Designing a minibinder against a DUF2190 family protein

This site asks a binder to cover exposed hydrophobic side chains while accommodating the charges and backbone groups around them. The target is a DUF2190 family protein from Desulfovibrionaceae, and the binder is a 71-residue miniprotein. All structures and binding outcomes here are computed, not measured.

Target sequence: MSYNDYGIGSHPTAQDIVDGRRVEFNASGHVVYAPATRLGVGVSRISQKSGEDIGVAYWNKPGTHHIEVKGAIDIGDQVFAAANGTVSVLPAAAGDYVKVGVALEASAEDGDVIEVLPVESGKIVNVAA

Starting binder: SYYGMERYSAVVDGHEVDVFIDKYDEDYYPVYILILVDGKYIVIKLMVPKTVSVDEIVEALRKAGLPLEKV

The two are predicted to dock like this:
Amino acid sequence: MSYNDYGIGSHPTAQDIVDGRRVEFNASGHVVYAPATRLGVGVSRISQKSGEDIGVAYWNKPGTHHIEVKGAIDIGDQVFAAANGTVSVLPAAAGDYVKVGVALEASAEDGDVIEVLPVESGKIVNVAA
Amino acid sequence: SYYGMERYSAVVDGHEVDVFIDKYDEDYYPVYILILVDGKYIVIKLMVPKTVSVDEIVEALRKAGLPLEKV
Repeated sequence: MSYNDYGIGSHPTAQDIVDGRRVEFNASGHVVYAPATRLGVGVSRISQKSGEDIGVAYWNKPGTHHIEVKGAIDIGDQVFAAANGTVSVLPAAAGDYVKVGVALEASAEDGDVIEVLPVESGKIVNVAA
Repeated sequence: SYYGMERYSAVVDGHEVDVFIDKYDEDYYPVYILILVDGKYIVIKLMVPKTVSVDEIVEALRKAGLPLEKV
């Protein structure tokens, strides 16, 4: 294995995971979807059933990530953590939001998987009340 | 820093410009040029054959008017 492969690891899942979701490890070290409040450790590769091993592309993986969207997104939008490992544009509601990166593709609807450049991943952006 | 990508930045006419050069692919450098305008990025993607070096890409962009500095 070369150093260039360090960005992708194999880990057991604790739920069904579809391709292209932000994920994190639960208390047992198993892969679950990352919530809207956390960046996660990376993005799932290939869909797997609960209990099977899944590839996780860590945020420090070379290149970009492909992540499922929630709502409409335009090319160049900054994107933020959304529910169940998805990404969305910055919500209008007051709160703290976790930046994931910049959209390199557009999407008109939920469920599309788009290319995301991981820019300032993990930065907290506050929306005032 | 962006593991496996090189990042360069500049300010041109008051606009932040970021350039990311992805080194992972065997045959090409994907080059992402992000220009911040009114809170949104204009995105330009170039696919440069690896017969052209990263230094040559950066110098060509500098000659084109982007005073890039490595981040």

The target's V102, L104, L117 and V119 form the hydrophobic patch, bordered by loops carrying G63 and G76 and by the acidic D74, D77, E115 and E120. The binder meets this surface mainly with its four strands. Each candidate is made from the best design so far and judged against it.

1. The V11E variant is predicted to keep the affinity of the starting design. Position 11, on the binder's first strand, has no stable contact with the target as either valine or glutamate. The new charge apparently has nothing to act on, and the substitution is not kept.

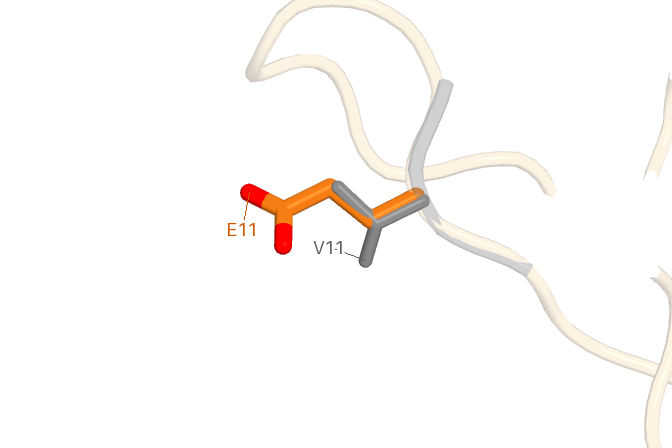
V11E, with the old side chain gray and the new one orange; target residues, blue when shown, are too distant to appear. Each close-up shows one of several predicted models, with close polar atoms joined by dashes; the description keeps to bonds found in a majority of the models.

2. In a word, the prediction for Y2D is neutral. The tyrosine, in the binder's N-terminal loop, only grazes target P118, and aspartate finds no lasting partner. Binder Y3 also comes off target N60, which suggests that neither contact contributes much. Y2 stays.

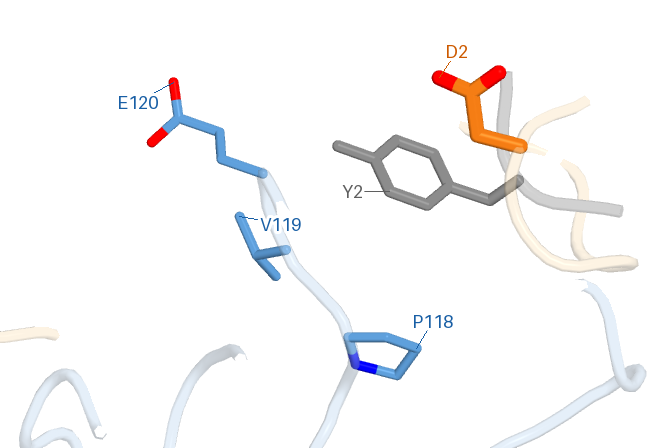
Y2D, with target P118, V119 and E120.

3. Predicted affinity following Y32I is maintained. On the binder's third strand, tyrosine lies against target T64, L104 and L117, while isoleucine gives up T64 but still covers both leucines. A smaller hydrophobic side chain seems sufficient here, although it offers no advantage and is not adopted.

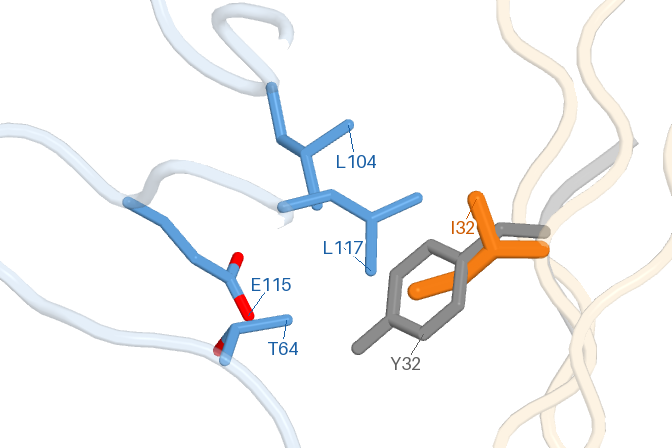
Y32I, with target T64, L104, E115 and L117.

4. The Y2R variant of the binder keeps its computed affinity. Like aspartate, arginine loses the glancing contact with target P118, and binder Y3 again leaves target N60. With opposite charges giving the same result, position 2 looks peripheral. The starting design stands.

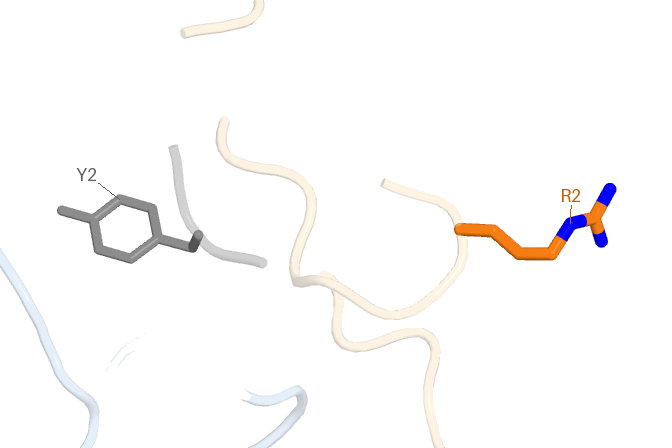
Y2R, with the old binder overlaid on the new pose and no target residue in range.

5. The variant carrying K45R and K63E shows better predicted binding. On the binder's fourth strand, K45 hardly reaches target E115, whereas arginine forms a salt bridge with it. Binder position 63, in the helix, has no stable target contact before or after. Arginine's broad guanidinium group pairs well with a carboxylate, so the bridge is a plausible explanation, but neither substitution is tested alone. Both are carried forward.

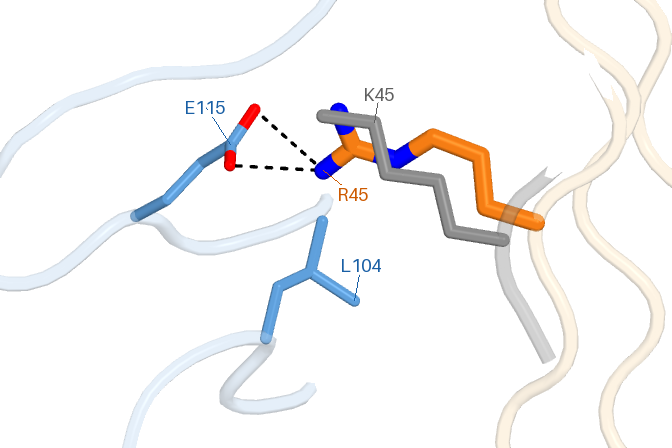
K45R, with target L104 and E115.

6. The predicted effect of F20I on binding is a large improvement. Both side chains sit on the binder's second strand against target L117 and V119, so the new contacts arise elsewhere. Binder G4 gains a backbone hydrogen bond with target N60, binder M5 meets target P118, and binder R7 forms a salt bridge with target E120. The compact, beta-branched isoleucine suits a strand and may let the neighbouring strand settle closer than the ring allows. F20I is kept.

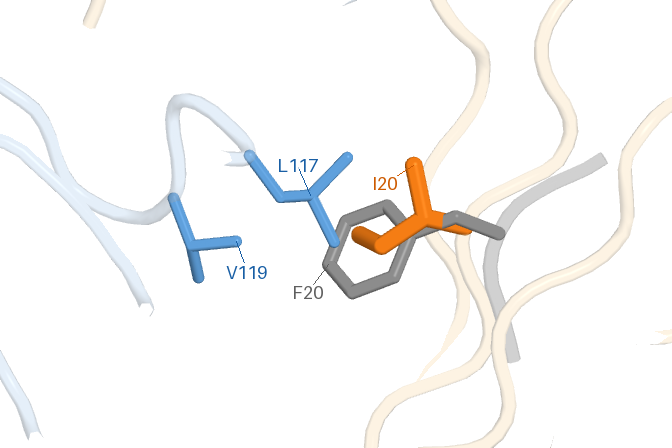
F20I, with target L117 and V119.

7. The D22Q variant is expected to lose affinity. Glutamine preserves the hydrogen bond from this second-strand position to the backbone of target G63 and adds packing there. However, binder G4 loses its bond to target N60, and binder M5 leaves target G63 and L117. These losses seem to outweigh a new hydrogen bond from binder Y41 to target K99, and D22 remains.

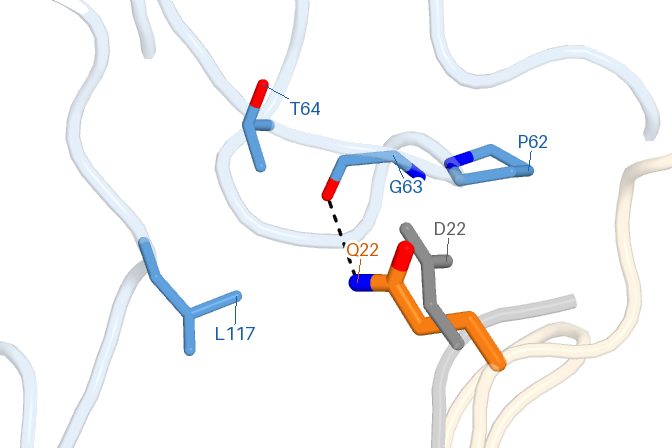
D22Q, with target P62, G63, T64 and L117.

8. Put briefly, the prediction for K40D is far worse. The lysine, on the binder's fourth strand, forms a salt bridge with target D74 and rests against G76. With aspartate, the binder cannot be placed reliably, so there are no new contacts to read. Repulsion is a reasonable inference, since an acid replaces a base beside target D74 and D77. K40 stays.

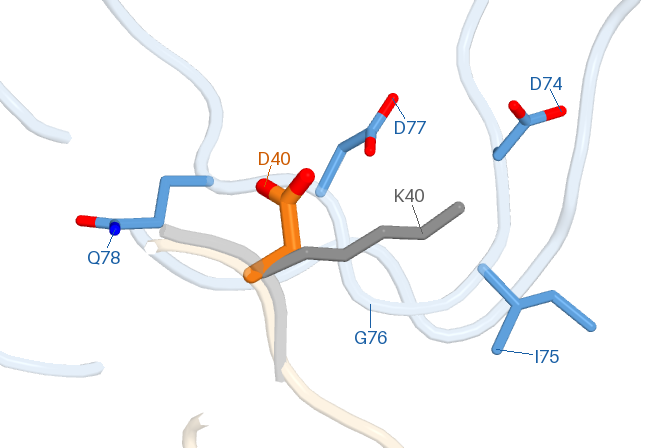
K40D, with target residues D74 through Q78.

9. Following Y3E, modelled affinity holds level with the best design so far. This binder loop tyrosine only brushes target N60, and glutamate makes no persistent contact. There appears to be little to lose, and the substitution is set aside.

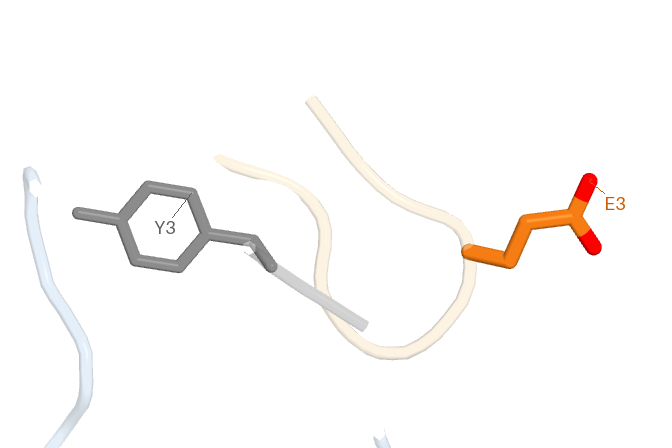
Y3E, with the old binder overlaid on the new pose and no target residue in range.

10. The L34I variant loses predicted affinity. Moving the branch point of this third-strand side chain shifts its contact from target L117 to V119. The binder's G4, M5 and R7 also give up the contacts that arrived with F20I. Binder Y2 now touches target Y6, and binder R7 and Y41 hydrogen-bond to the target's P118 backbone and K99 respectively, without making up the difference. Shape seems to matter here as well as hydrophobicity, and L34 is retained.

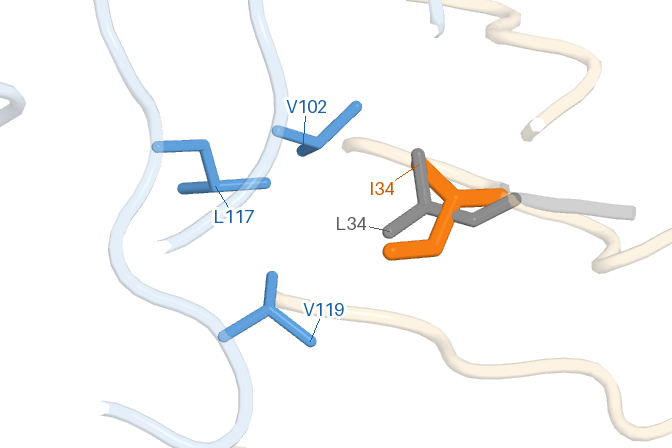
L34I, with target V102, L117 and V119.

11. The M5L variant shows poorer computed binding. Methionine extends from the binder's first strand to target G63, L117 and P118, but leucine only skims K61 and G63. The bond between binder G4 and target N60 disappears, although binder Y41 gains one to target K99. The shorter, branched side chain may lack the reach this position needs, and it is not kept.

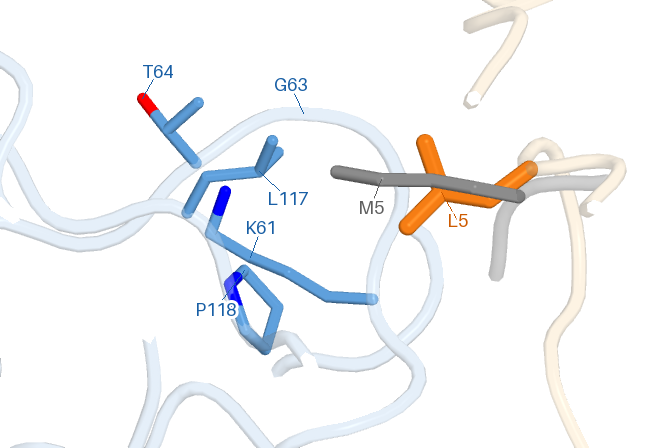
M5L, with target K61, G63, T64, L117 and P118.

12. The combined effect of Y3P and D22M is a large reduction in predicted binding. Proline in the binder's loop rests on target N60, while methionine touches target G63 but loses aspartate's hydrogen bond to its backbone. As with D22Q, binder G4 leaves target N60 and binder M5 leaves target G63 and L117. That resemblance hints at position 22, but proline's backbone constraint could also be responsible. Neither substitution is carried forward.

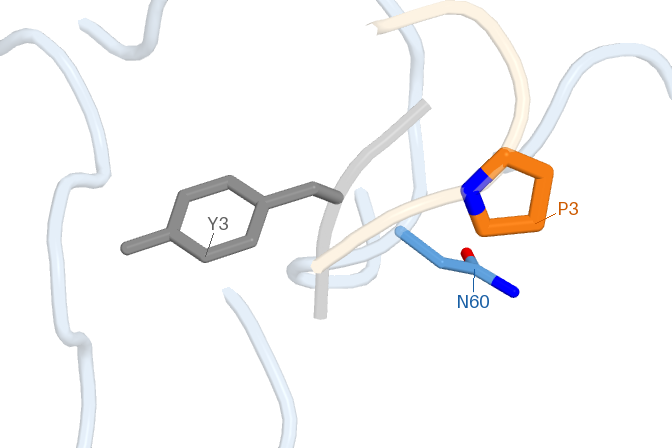
Y3P, with the old binder overlaid on the new pose beside target N60.

13. The M5E variant is predicted to gain affinity. Glutamate trades methionine's contacts for packing against target P62, and the binder shifts. Binder R7 exchanges its salt bridge with target E120 for a hydrogen bond to the backbone of target P118, and binder L34 reaches target V102. Against that, binder G4 loses target N60, binder I20 eases off target L117, and binder E16 approaches the like-charged target E120. These mixed changes do not clearly explain the gain, which may belong to the new pose as a whole. M5E is kept.

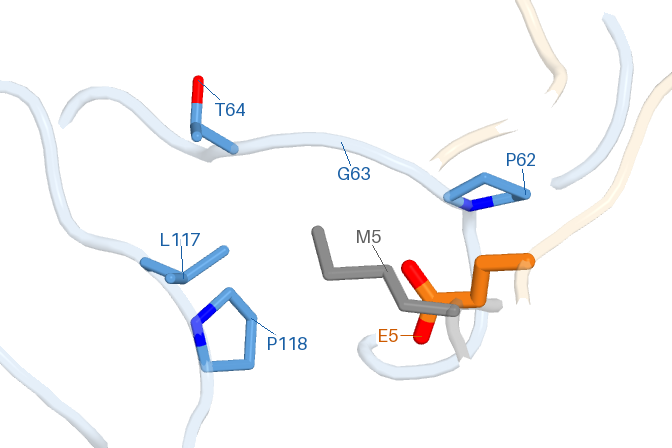
M5E, with target P62, G63, T64, L117 and P118.

14. The short verdict on I20K is much worse predicted binding. Isoleucine now makes only marginal contact with target L117, and lysine actually lies more fully against it, so the contacts alone do not account for the drop. A likely cost is stripping water from a charged group beside the hydrophobic patch. I20 stays.

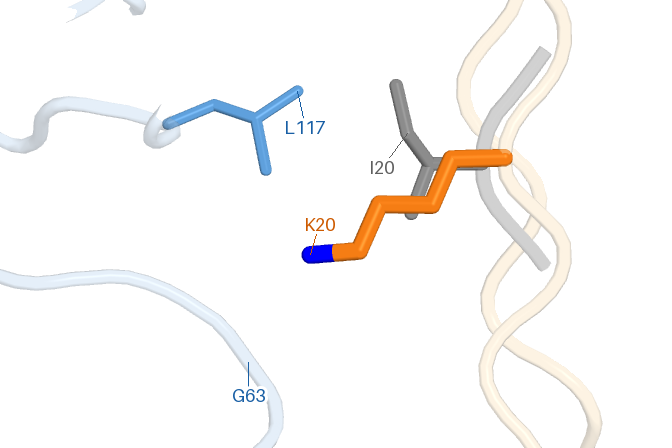
I20K, with target G63 and L117.

15. Computed affinity following I20H and Y41N decreases sharply. Histidine lies against target L117. On the binder's fourth strand, asparagine keeps the backbone pairing with target G76 and the packing on G76 and V102, and adds a hydrogen bond to G76, but loses tyrosine's contacts with target Q78 and K99. Binder G39 also loses its bond to target Q78, while binder Y32 gains target T64 and binder E16 moves away from target E120. Polarity at position 20, the missing ring at 41, or both could be the cause. Neither substitution is kept.

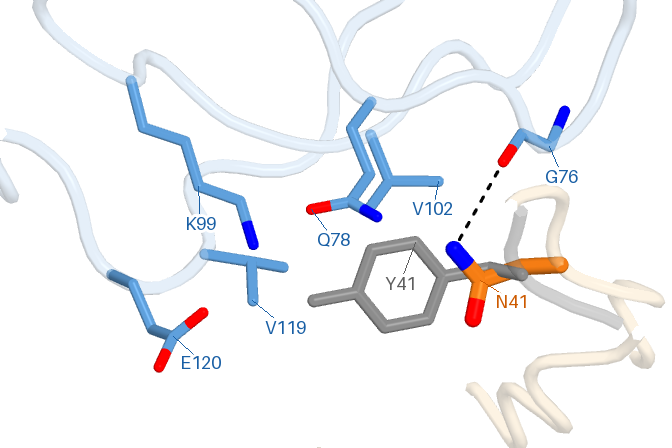
Y41N, with target residues including G76, Q78, K99 and V102.

16. The binder with D22E and Y24E keeps its predicted affinity. E22 preserves the hydrogen bond to the backbone of target G63 and adds packing there, while E24, in a binder loop, lies against target P62 as tyrosine does. Compared with D22Q, this may indicate a preference for a carboxylate at 22, though the second substitution and the changed pose cloud the comparison. The pair is not adopted.

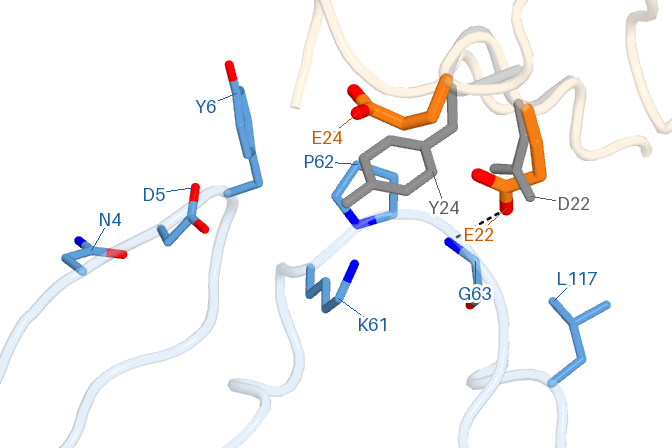
Y24E and D22E, with target residues including Y6, K61, P62 and G63.

17. The Y3E variant, now on the background containing M5E, shows essentially unchanged binding in the prediction. Here the binder's tyrosine rests against target Y6, and glutamate gives that up without finding another partner. This loop contact also seems dispensable, and the best design so far is unchanged.

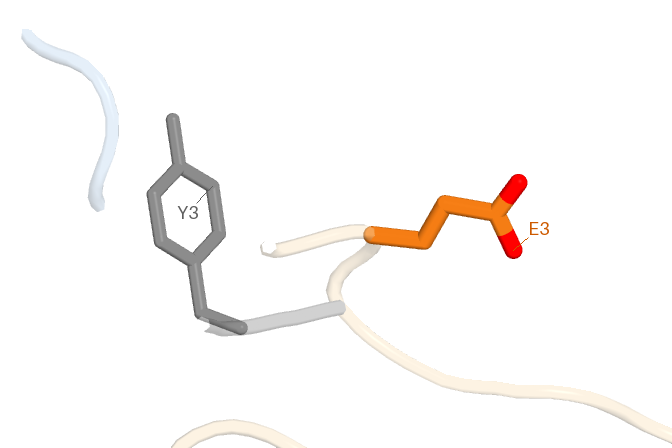
Y3E, with the old binder superposed on the new pose and no target residue near enough to draw.

18. The predicted effect of E5R is neutral. Arginine leaves target P62, hydrogen-bonds to the backbones of target W59, K61 and G63, and rests on P118. Binder R7 returns from the target's P118 backbone to its E120 salt bridge, while binder L34 loses target L117. Since opposite charges fare alike and leucine fares poorly, length and polarity may matter more here than the sign of the charge. E5 remains.

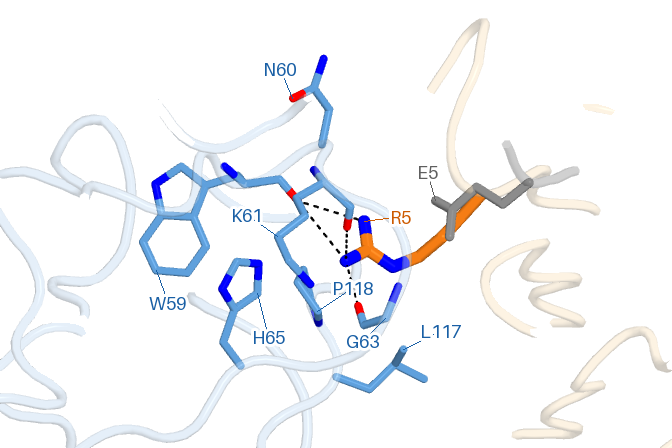
E5R, with target residues including W59, K61, G63 and P118.

19. The variant with Y24L and Y41Q is expected to lose a great deal of affinity. Beforehand, binder Y24 covers target P62, and binder Y41 engages target G76, Q78, K99 and V102. Afterwards there is no trustworthy pose to inspect. Both candidates that replace Y41 fare very badly, which casts suspicion on losing that ring, but each carries another substitution. Both tyrosines stay.

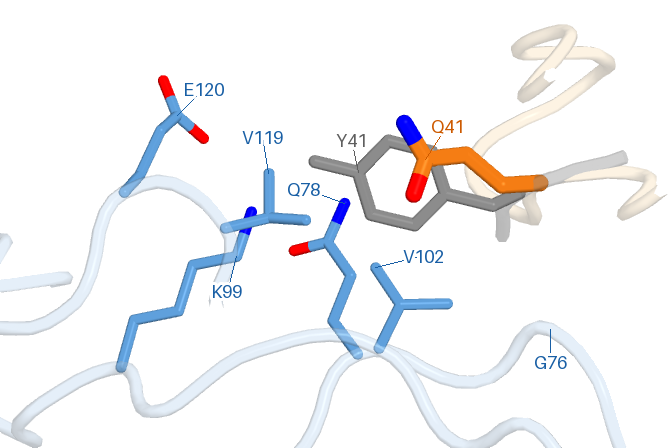
Y41Q, with target residues including G76, Q78, K99 and V102.

The best design overall carries M5E, F20I, K45R and K63E. It is predicted to bind far better than the starting design, and its interface is modelled with confidence.

Final binder: SYYGEERYSAVVDGHEVDVIIDKYDEDYYPVYILILVDGKYIVIRLMVPKTVSVDEIVEALREAGLPLEKV

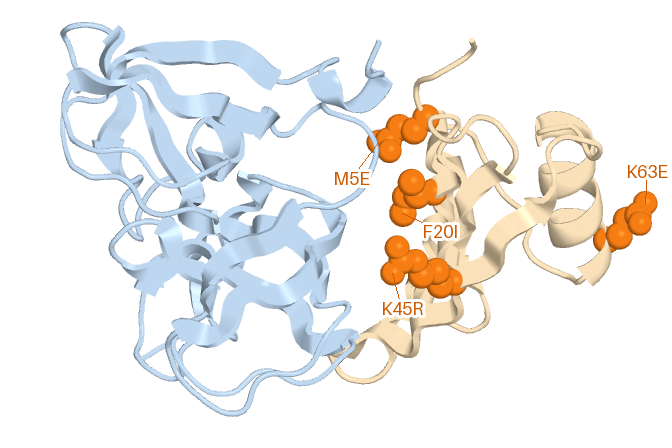
The final complex, with the target pale blue, the binder pale orange and the side chains that differ from the start as orange spheres.

The predictions favor a binder that meets the target's hydrophobic patch with nonpolar side chains of suitable shape. Binder position 34 prefers leucine to isoleucine, while 32 accepts tyrosine or isoleucine. Position 20 does much better with isoleucine than with phenylalanine or lysine, even though its final contact is light.

Along the binder's fourth strand, they favor positive charges facing the target's acids: K40 against D74 and D77, and probably R45 against E115. Binder Y41 pairs its backbone with target G76 and spreads its side chain across target Q78, K99 and V102. It looks worth preserving, although the evidence for it, as for R45, comes from paired substitutions.

Beside the target's P62 and G63, the predictions favor a long, charged side chain of either sign at binder position 5 and, more tentatively, a carboxylate at 22 to accept a backbone hydrogen bond. Binder positions 2, 3 and 11 tolerate the charges tried. The substitutions to avoid, on these predictions, are an acid at 40, lysine at 20, isoleucine at 34, leucine at 5, glutamine at 22 and probably a small polar replacement for Y41.